The target is the Hemophilus-specific protein from Bibersteinia trehalosi.

Target sequence: MMKTTNEEKILYEVVSRDDGYSELECTLDYHITSLRSYISPFERKTGVRLLHERTKTENGKRYTRYLCDTAKIAESVIDYLNRKSAKRGGIAFSPTQKQMILNRYTNA

Starting minibinder sequence: QYEISDETIAALMKMPSFRRFFEEFVQSDEWRRAIKKGSLKAALLVALLAFLEAESEAAEAEEEQQ

Predicted structure:
Amino acid sequence: MMKTTNEEKILYEVVSRDDGYSELECTLDYHITSLRSYISPFERKTGVRLLHERTKTENGKRYTRYLCDTAKIAESVIDYLNRKSAKRGGIAFSPTQKQMILNRYTNA
Amino acid sequence: QYEISDETIAALMKMPSFRRFFEEFVQSDEWRRAIKKGSLKAALLVALLAFLEAESEAAEAEEEQQ
Repeated sequence: MMKTTNEEKILYEVVSRDDGYSELECTLDYHITSLRSYISPFERKTGVRLLHERTKTENGKRYTRYLCDTAKIAESVIDYLNRKSAKRGGIAFSPTQKQMILNRYTNA
Repeated sequence: QYEISDETIAALMKMPSFRRFFEEFVQSDEWRRAIKKGSLKAALLVALLAFLEAESEAAEAEEEQQ
């Protein structure tokens, strides 16, 4: 069974979490400090533009959080992940899971 | 509130970029204050946040310049 790539793990978290996914969380979860090294190439090759949000901690440090700010962007990420998973005979999001994520966007 | 695990600390110390940053960071007033204020793990989280901030700002500057 082929393994999920770091890009897939990262994008999965970005689209699955209501408030997106941050550099800090990625380091704590996956021991990957270079989250942008996966996001920037993804954005460039696909044309999908994630929201890059600067988050400030209580001690004043700023780090970047990435999120899908529209249903259209979220759908693009979900479809991308499903295409990647399909190459190994899998699925990242069922149609039901996809719709539940898309339903989180207001006025949709 | 986040906590940094032993596994994460070990992984960070294997990364050359983090090691280079940390060697300089431990000589800083920010590190000294963090160590005095809390535990070693709390100070290491501060170091990680400082590293991520520096890396993020450098990467954003590069992207704007193309």

All structures and binding effects described here are computed, and none is measured.

## Mutant 1

Here E30I, L49N, E57D and E63H are examined together, and predicted binding is greatly diminished. In the starting design, which remains the incumbent, binder Leu49 rests against target Leu24, Thr57, Lys61 and Tyr63. Binder Glu30 and Glu57 form salt bridges with target Lys61 and Arg62, respectively, while binder Glu63 only grazes target Ser40. The mutant cannot be placed reliably on the target. Lost charge pairing at position 30 and poorer packing at 49 are plausible causes.

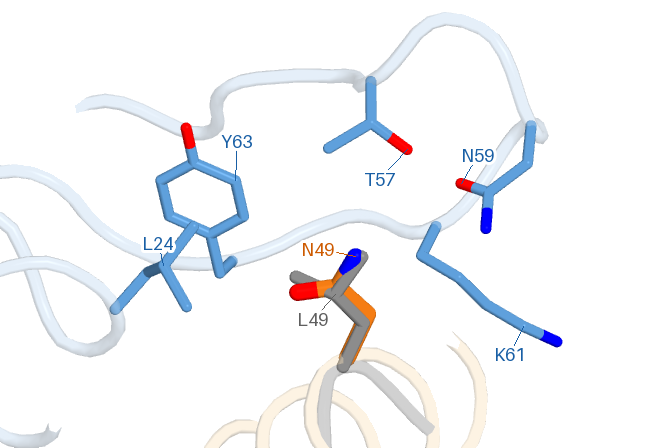
L49N overlaid on the incumbent's pose, with the old side chain gray, the new one orange, and target Leu24, Thr57, Asn59, Lys61 and Tyr63 blue. These views use one predicted model apiece and draw its polar contacts as dashes; the text counts only contacts that most of the models share.

## Mutant 2

Against the incumbent, I4F, V46I, L52Y and S56R are predicted to make a far poorer binder. Binder Ile4 and Val46 make only marginal contact, but Leu52 packs against target Glu23, Leu24 and Thr33, and binder Ser56 hydrogen-bonds to target Arg54 and Thr64. No dependable complex emerges. Tyrosine may crowd the leucine site, and the new arginine may be repelled by target Arg54.

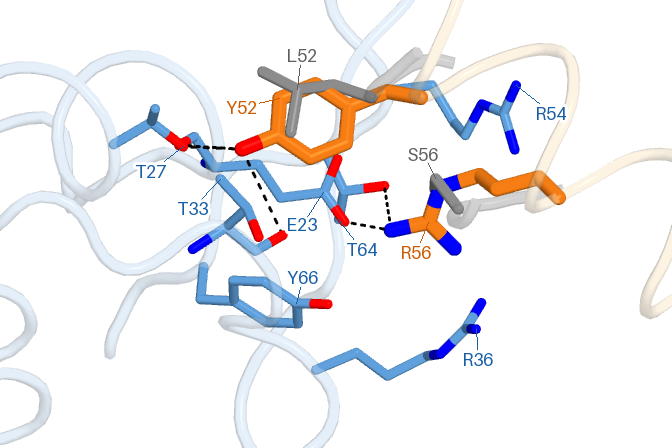
L52Y and S56R among target Glu23, Thr27, Thr33, Arg36, Arg54, Thr64 and Tyr66.

## Mutant 3

For Y2M with L49D, the computed verdict is much weaker binding. Binder Tyr2 lies against target Leu24, Glu25 and Leu28 and hydrogen-bonds to that glutamate. Methionine has neither its ring nor its hydroxyl, while aspartate puts a short, charged side chain where binder Leu49 packs. Either edit could explain the loss, and the mutant's placement is uncertain.

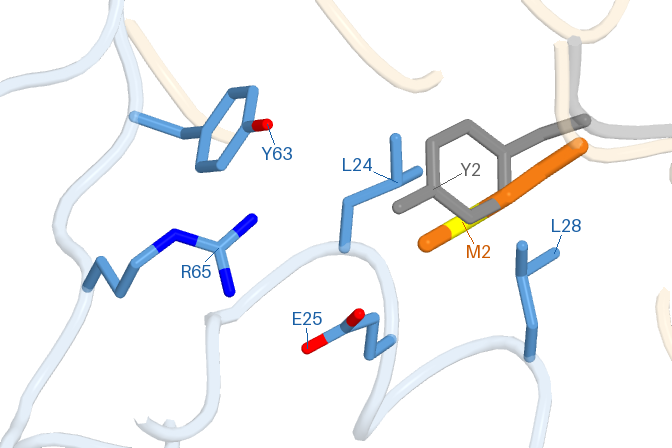
Y2M beside target Leu24, Glu25, Leu28, Tyr63 and Arg65.

## Mutant 4

With L48Q, F51I, S56V and E63D, predicted affinity is severely compromised. Binder Leu48 and Phe51 cover target Thr27 and Thr33, respectively. The edits make the first more polar and the second smaller, remove the hydrogen-bonding hydroxyl of binder Ser56, and shorten the peripheral Glu63. The binding mode is unresolved, and these effects cannot be separated.

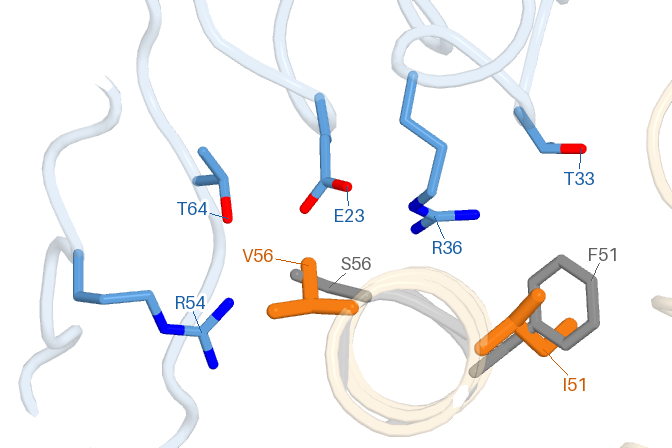
S56V and F51I overlaid on the incumbent's pose, with target Glu23, Thr33, Arg36, Arg54 and Thr64.

## Mutant 5

The prediction for T8D, L52H, E53A and Q66N is a large loss in affinity. In the incumbent, binder Thr8 hydrogen-bonds to target His31, and binder Glu53 lies along target Lys61 and Arg62, bonding to the latter's backbone. Binder Gln66 has no lasting contact. The mutant finds no convincing fit, perhaps because the hydrogen bonds are disturbed or because histidine is too polar to replace binder Leu52.

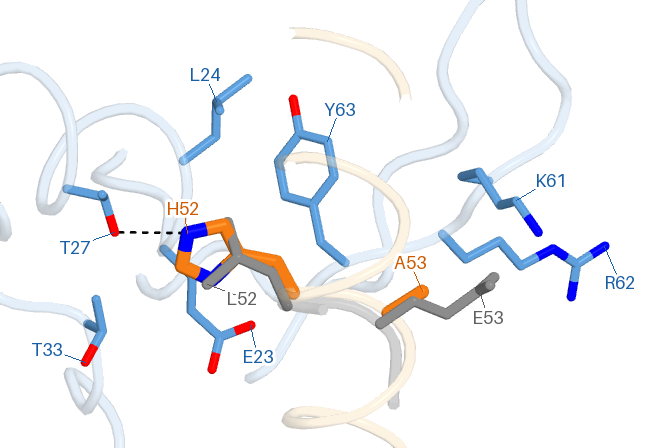
L52H and E53A with target Glu23, Leu24, Thr27, Thr33, Lys61, Arg62 and Tyr63.

## Mutant 6

Here T8H is examined alone, and modelled binding is sharply diminished. Binder Thr8, in the first helix, offers target His31 both packing and a hydrogen bond. With histidine, the binder no longer docks in a well-defined way. The site probably suits a compact polar side chain and has little room for an imidazole ring.

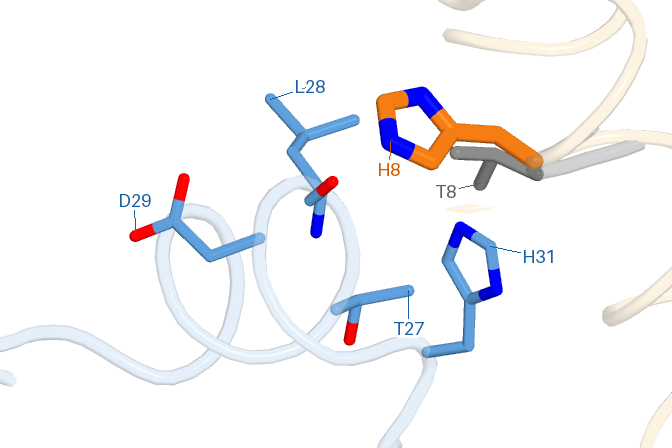
T8H overlaid on the incumbent's pose, with target Thr27, Leu28, Asp29 and His31.

## Mutant 7

Relative to the incumbent, M15F with E55K is predicted to leave a much poorer binder. Binder Met15 reaches from a loop onto target Thr33, whereas binder Glu55 has no persistent partner on the target. The mutant's contacts are indeterminate. A rigid ring may fit less well than flexible methionine, or the charge reversal may be unfavorable at a site rich in basic residues.

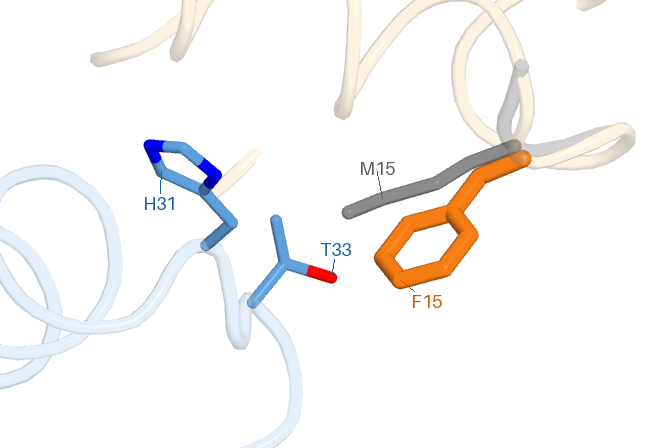
M15F overlaid on the incumbent's pose, with target His31 and Thr33.

## Mutant 8

For Y2T with L49Y, computed binding is greatly worsened. Threonine is probably too small to span target Leu24, Glu25 and Leu28 as binder Tyr2 does. Tyrosine at binder position 49 may in turn be too bulky beside target Thr57, Lys61 and Tyr63. No trustworthy complex is available to distinguish these explanations.

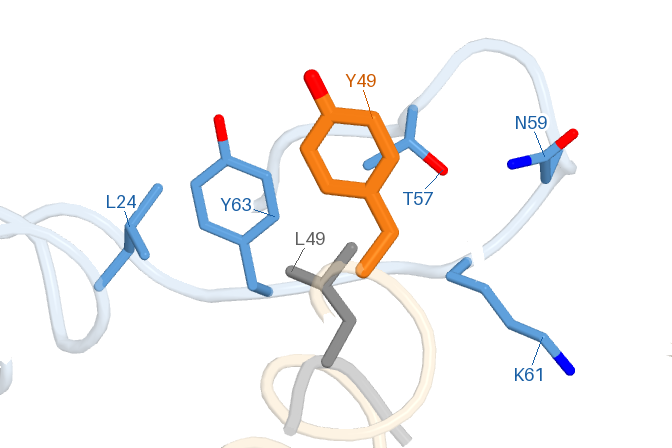
L49Y among target Leu24, Thr57, Asn59, Lys61 and Tyr63.

## Mutant 9

With E7D, L12A, L45R and L52M, expected affinity is heavily compromised. Binder Glu7, Leu12 and Leu45 only brush the target, while Leu52 sits against target Glu23, Leu24 and Thr33. The mutant has no clear docking geometry. Methionine may fill that site poorly, although replacing the other leucines could also disturb packing between the binder's helices.

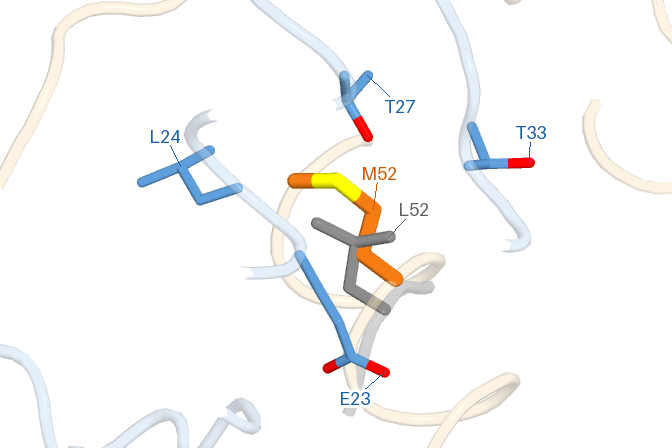
L52M overlaid on the incumbent's pose, with target Glu23, Leu24, Thr27 and Thr33.

## Mutant 10

The prediction for E3Y with S56E is a gain in affinity. Binder position 3 skims target Leu28 both before and after. At binder position 56, serine's hydrogen bonds to target Arg54 and Thr64 give way to a glutamate that still bonds to Thr64 and forms a salt bridge with target Arg36. Binder Glu53 also gains a salt bridge with target Arg62. These pairings plausibly outweigh the nearby negative charge of target Glu23, although neither edit is tested alone. Both are carried forward in the new incumbent.

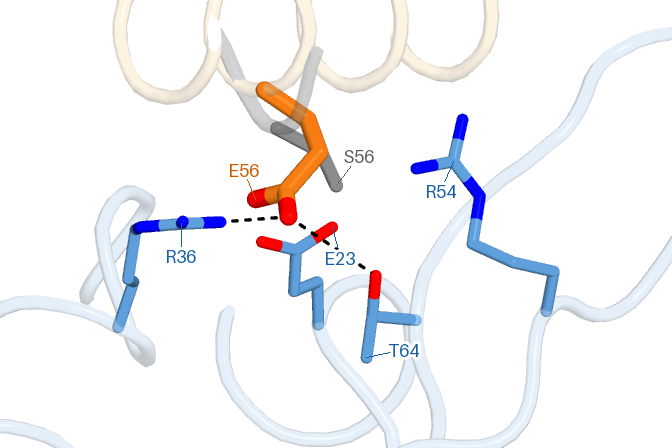
S56E with target Glu23, Arg36, Arg54 and Thr64.

## Mutant 11

Here E7L is examined, and predicted binding is diminished. In this incumbent, binder Glu7 packs against target His31, which leucine scarcely reaches. Salt bridges from binder Glu53 and Glu57 to target Arg62 also disappear, a change on another helix that the local contacts do not explain. Glu7 is retained.

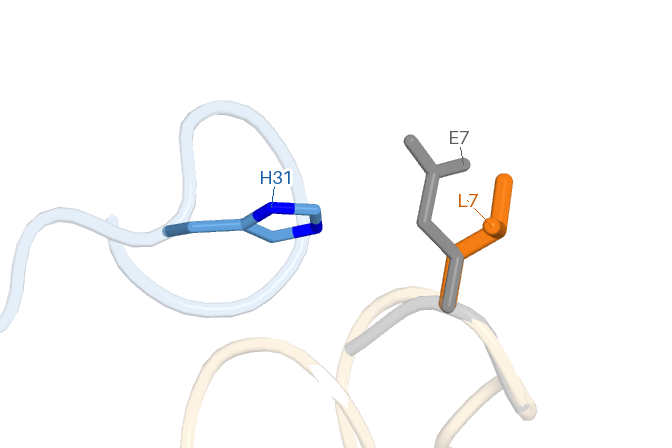
E7L next to target His31.

## Mutant 12

Against the incumbent, Y2P with L49K is predicted to give a far weaker binder. Proline removes the aromatic side chain that covers target Leu24, Glu25 and Leu28. Lysine brings a positive charge to the place where binder Leu49 meets target Leu24 and Lys61, inviting repulsion from the latter. Both may contribute, but the mutant cannot be positioned with confidence.

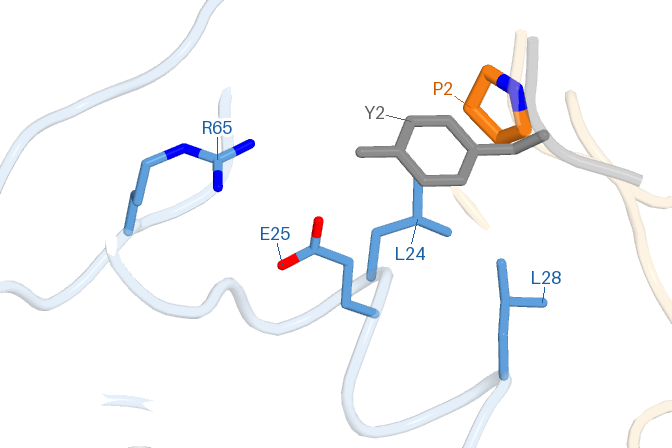
Y2P overlaid on the incumbent's pose, with target Leu24, Glu25, Leu28 and Arg65.

## Mutant 13

For L49E alone, the computed verdict is improved binding. Binder Glu49 preserves leucine's packing against target Leu24 and Lys61, and adds packing and hydrogen bonds with target Thr57 and Asn59. Binder Val46 also settles against target Asn59, while binder Leu52 loses contact with target Glu23. Glutamate's methylene groups seem to stand in for leucine while its carboxylate reaches polar partners. The earlier losses involving position 49 all included other edits, so they did not establish a need for leucine. L49E joins the incumbent.

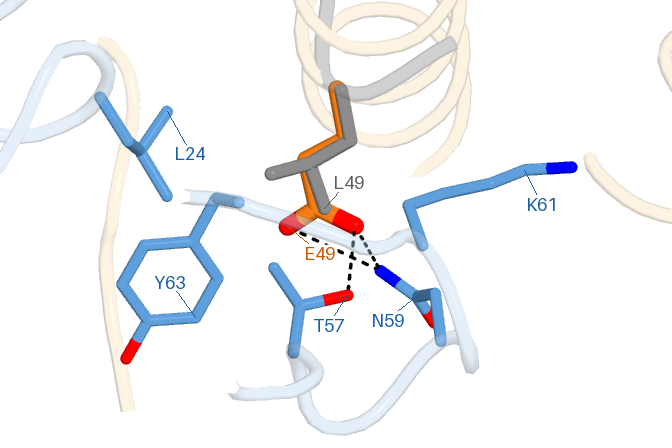
L49E among target Leu24, Thr57, Asn59, Lys61 and Tyr63.

## Mutant 14

With I35F, K37E, S39G and E60L, predicted affinity is improved. Binder position 60 trades a salt bridge with target Arg54 for packing against target Arg36, which binder Ala59 relinquishes. Binder Ala50 gains contact with target Lys61. Leucine may suit the aliphatic stem of the arginine. Binder positions 35, 37 and 39 have no consistent target contact in either form but could act indirectly, so credit cannot be assigned. All four edits enter the incumbent.

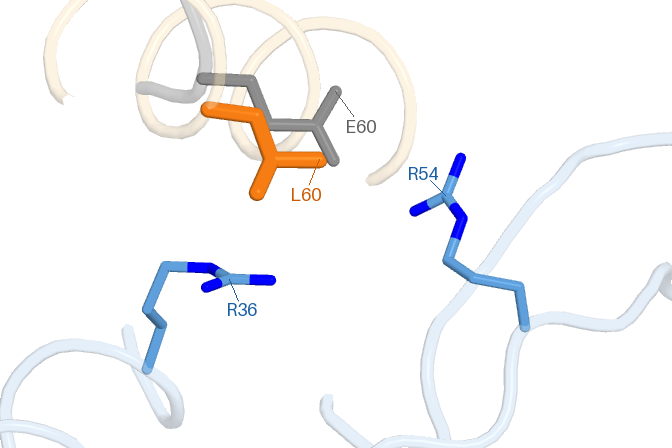
E60L beside target Arg36 and Arg54.

## Mutant 15

The prediction for V26S with L44M is no real difference in affinity. These binder positions, in the second and fourth helices, make no sustained contact with the target before or after, which fits the neutral outcome. Neither edit is kept.

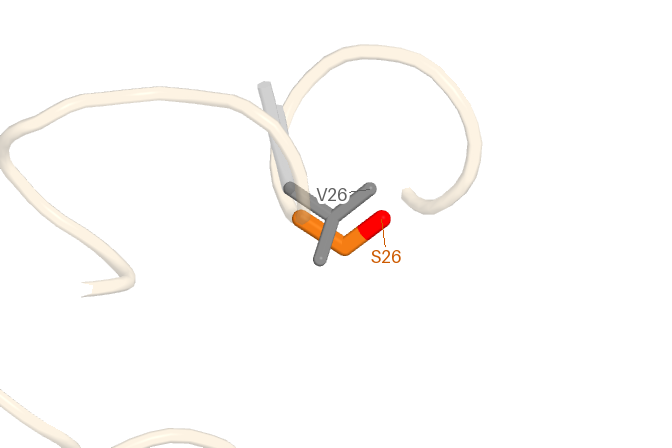
V26S, with no target residue near enough to be drawn.

## Mutant 16

Here E49F and E56R are examined, and modelled binding is greatly diminished. In the incumbent, binder Glu56 now pairs with target Arg36 and Arg54 and hydrogen-bonds to the side chain and backbone of target Thr64. Arginine would probably be repelled there. Phenylalanine, meanwhile, cannot reproduce the hydrogen bonds from binder Glu49 to target Thr57 and Asn59. No reliable bound arrangement results, and the incumbent stands.

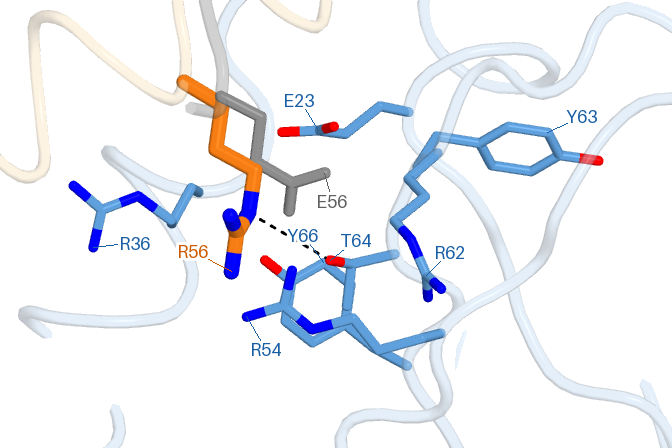
E56R with target Glu23, Arg36, Arg54, Arg62, Tyr63, Thr64 and Tyr66.

## Mutant 17

Compared with the incumbent, E56W with E57D is predicted to leave a poorer binder. Binder Trp56 lies against target Arg36, Arg54 and Thr64 but lacks glutamate's salt bridges and hydrogen bonds, and binder Leu60 loses its packing against target Arg36. Binder Asp57 forms a salt bridge with target Arg62, which the glutamate it replaces only grazes. This apparently fails to compensate, and neither edit is kept.

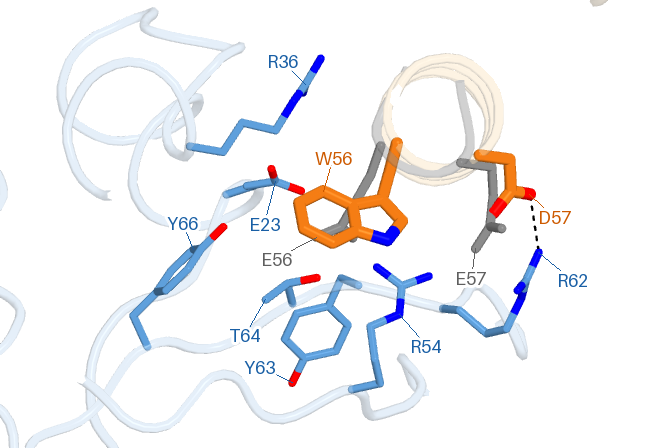
E56W and E57D with target Glu23, Arg36, Arg54, Arg62, Tyr63, Thr64 and Tyr66.

## Final design and target preferences

The best design is mutant 14, which carries E3Y, I35F, K37E, S39G, L49E, S56E and E60L. It is predicted to bind far better than the starting design, and its interface is modelled with confidence.

Final sequence: QYYISDETIAALMKMPSFRRFFEEFVQSDEWRRAFKEGGLKAALLVALEAFLEAEEEAALAEEEQQ

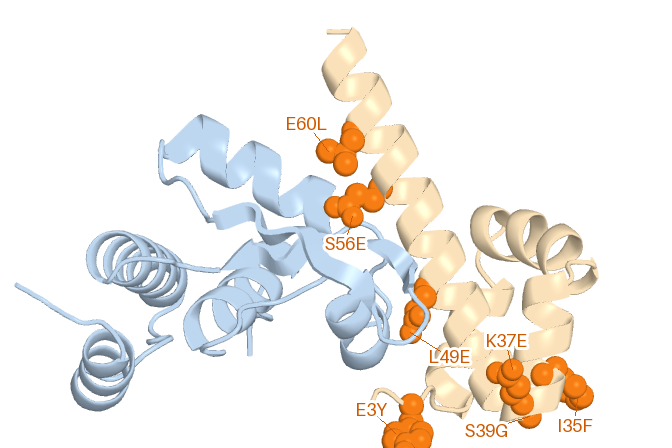
The final complex, with the target pale blue, the binder pale orange and side chains that differ from the start as orange spheres.

The predictions favor a binder whose fourth helix presents glutamates to the target's basic and polar residues. Binder Glu49, the only improvement isolated by a single edit, reaches target Thr57 and Asn59, and binder Glu56 engages target Arg36, Arg54 and Thr64. Binder Glu53 and Glu63, with Glu30 from the third helix, pair with target Arg62, Arg36 and Lys61, respectively. Not every arginine contact needs an acid, since binder Leu60 packs against target Arg36.

Beside this network, the favored design covers target Leu24, Thr27, Leu28 and Thr33 with the aromatic and hydrophobic side chains of binder Tyr2, Ile4, Met15, Leu48, Phe51 and Leu52. At target His31, single edits support keeping the binder's compact Thr8 over histidine and its Glu7 over leucine.

On the less direct evidence of combined edits, the predictions argue against replacing binder Tyr2 or Leu52, placing positive or aromatic side chains at binder positions 49 and 56, or using the shorter aspartate or asparagine at 49.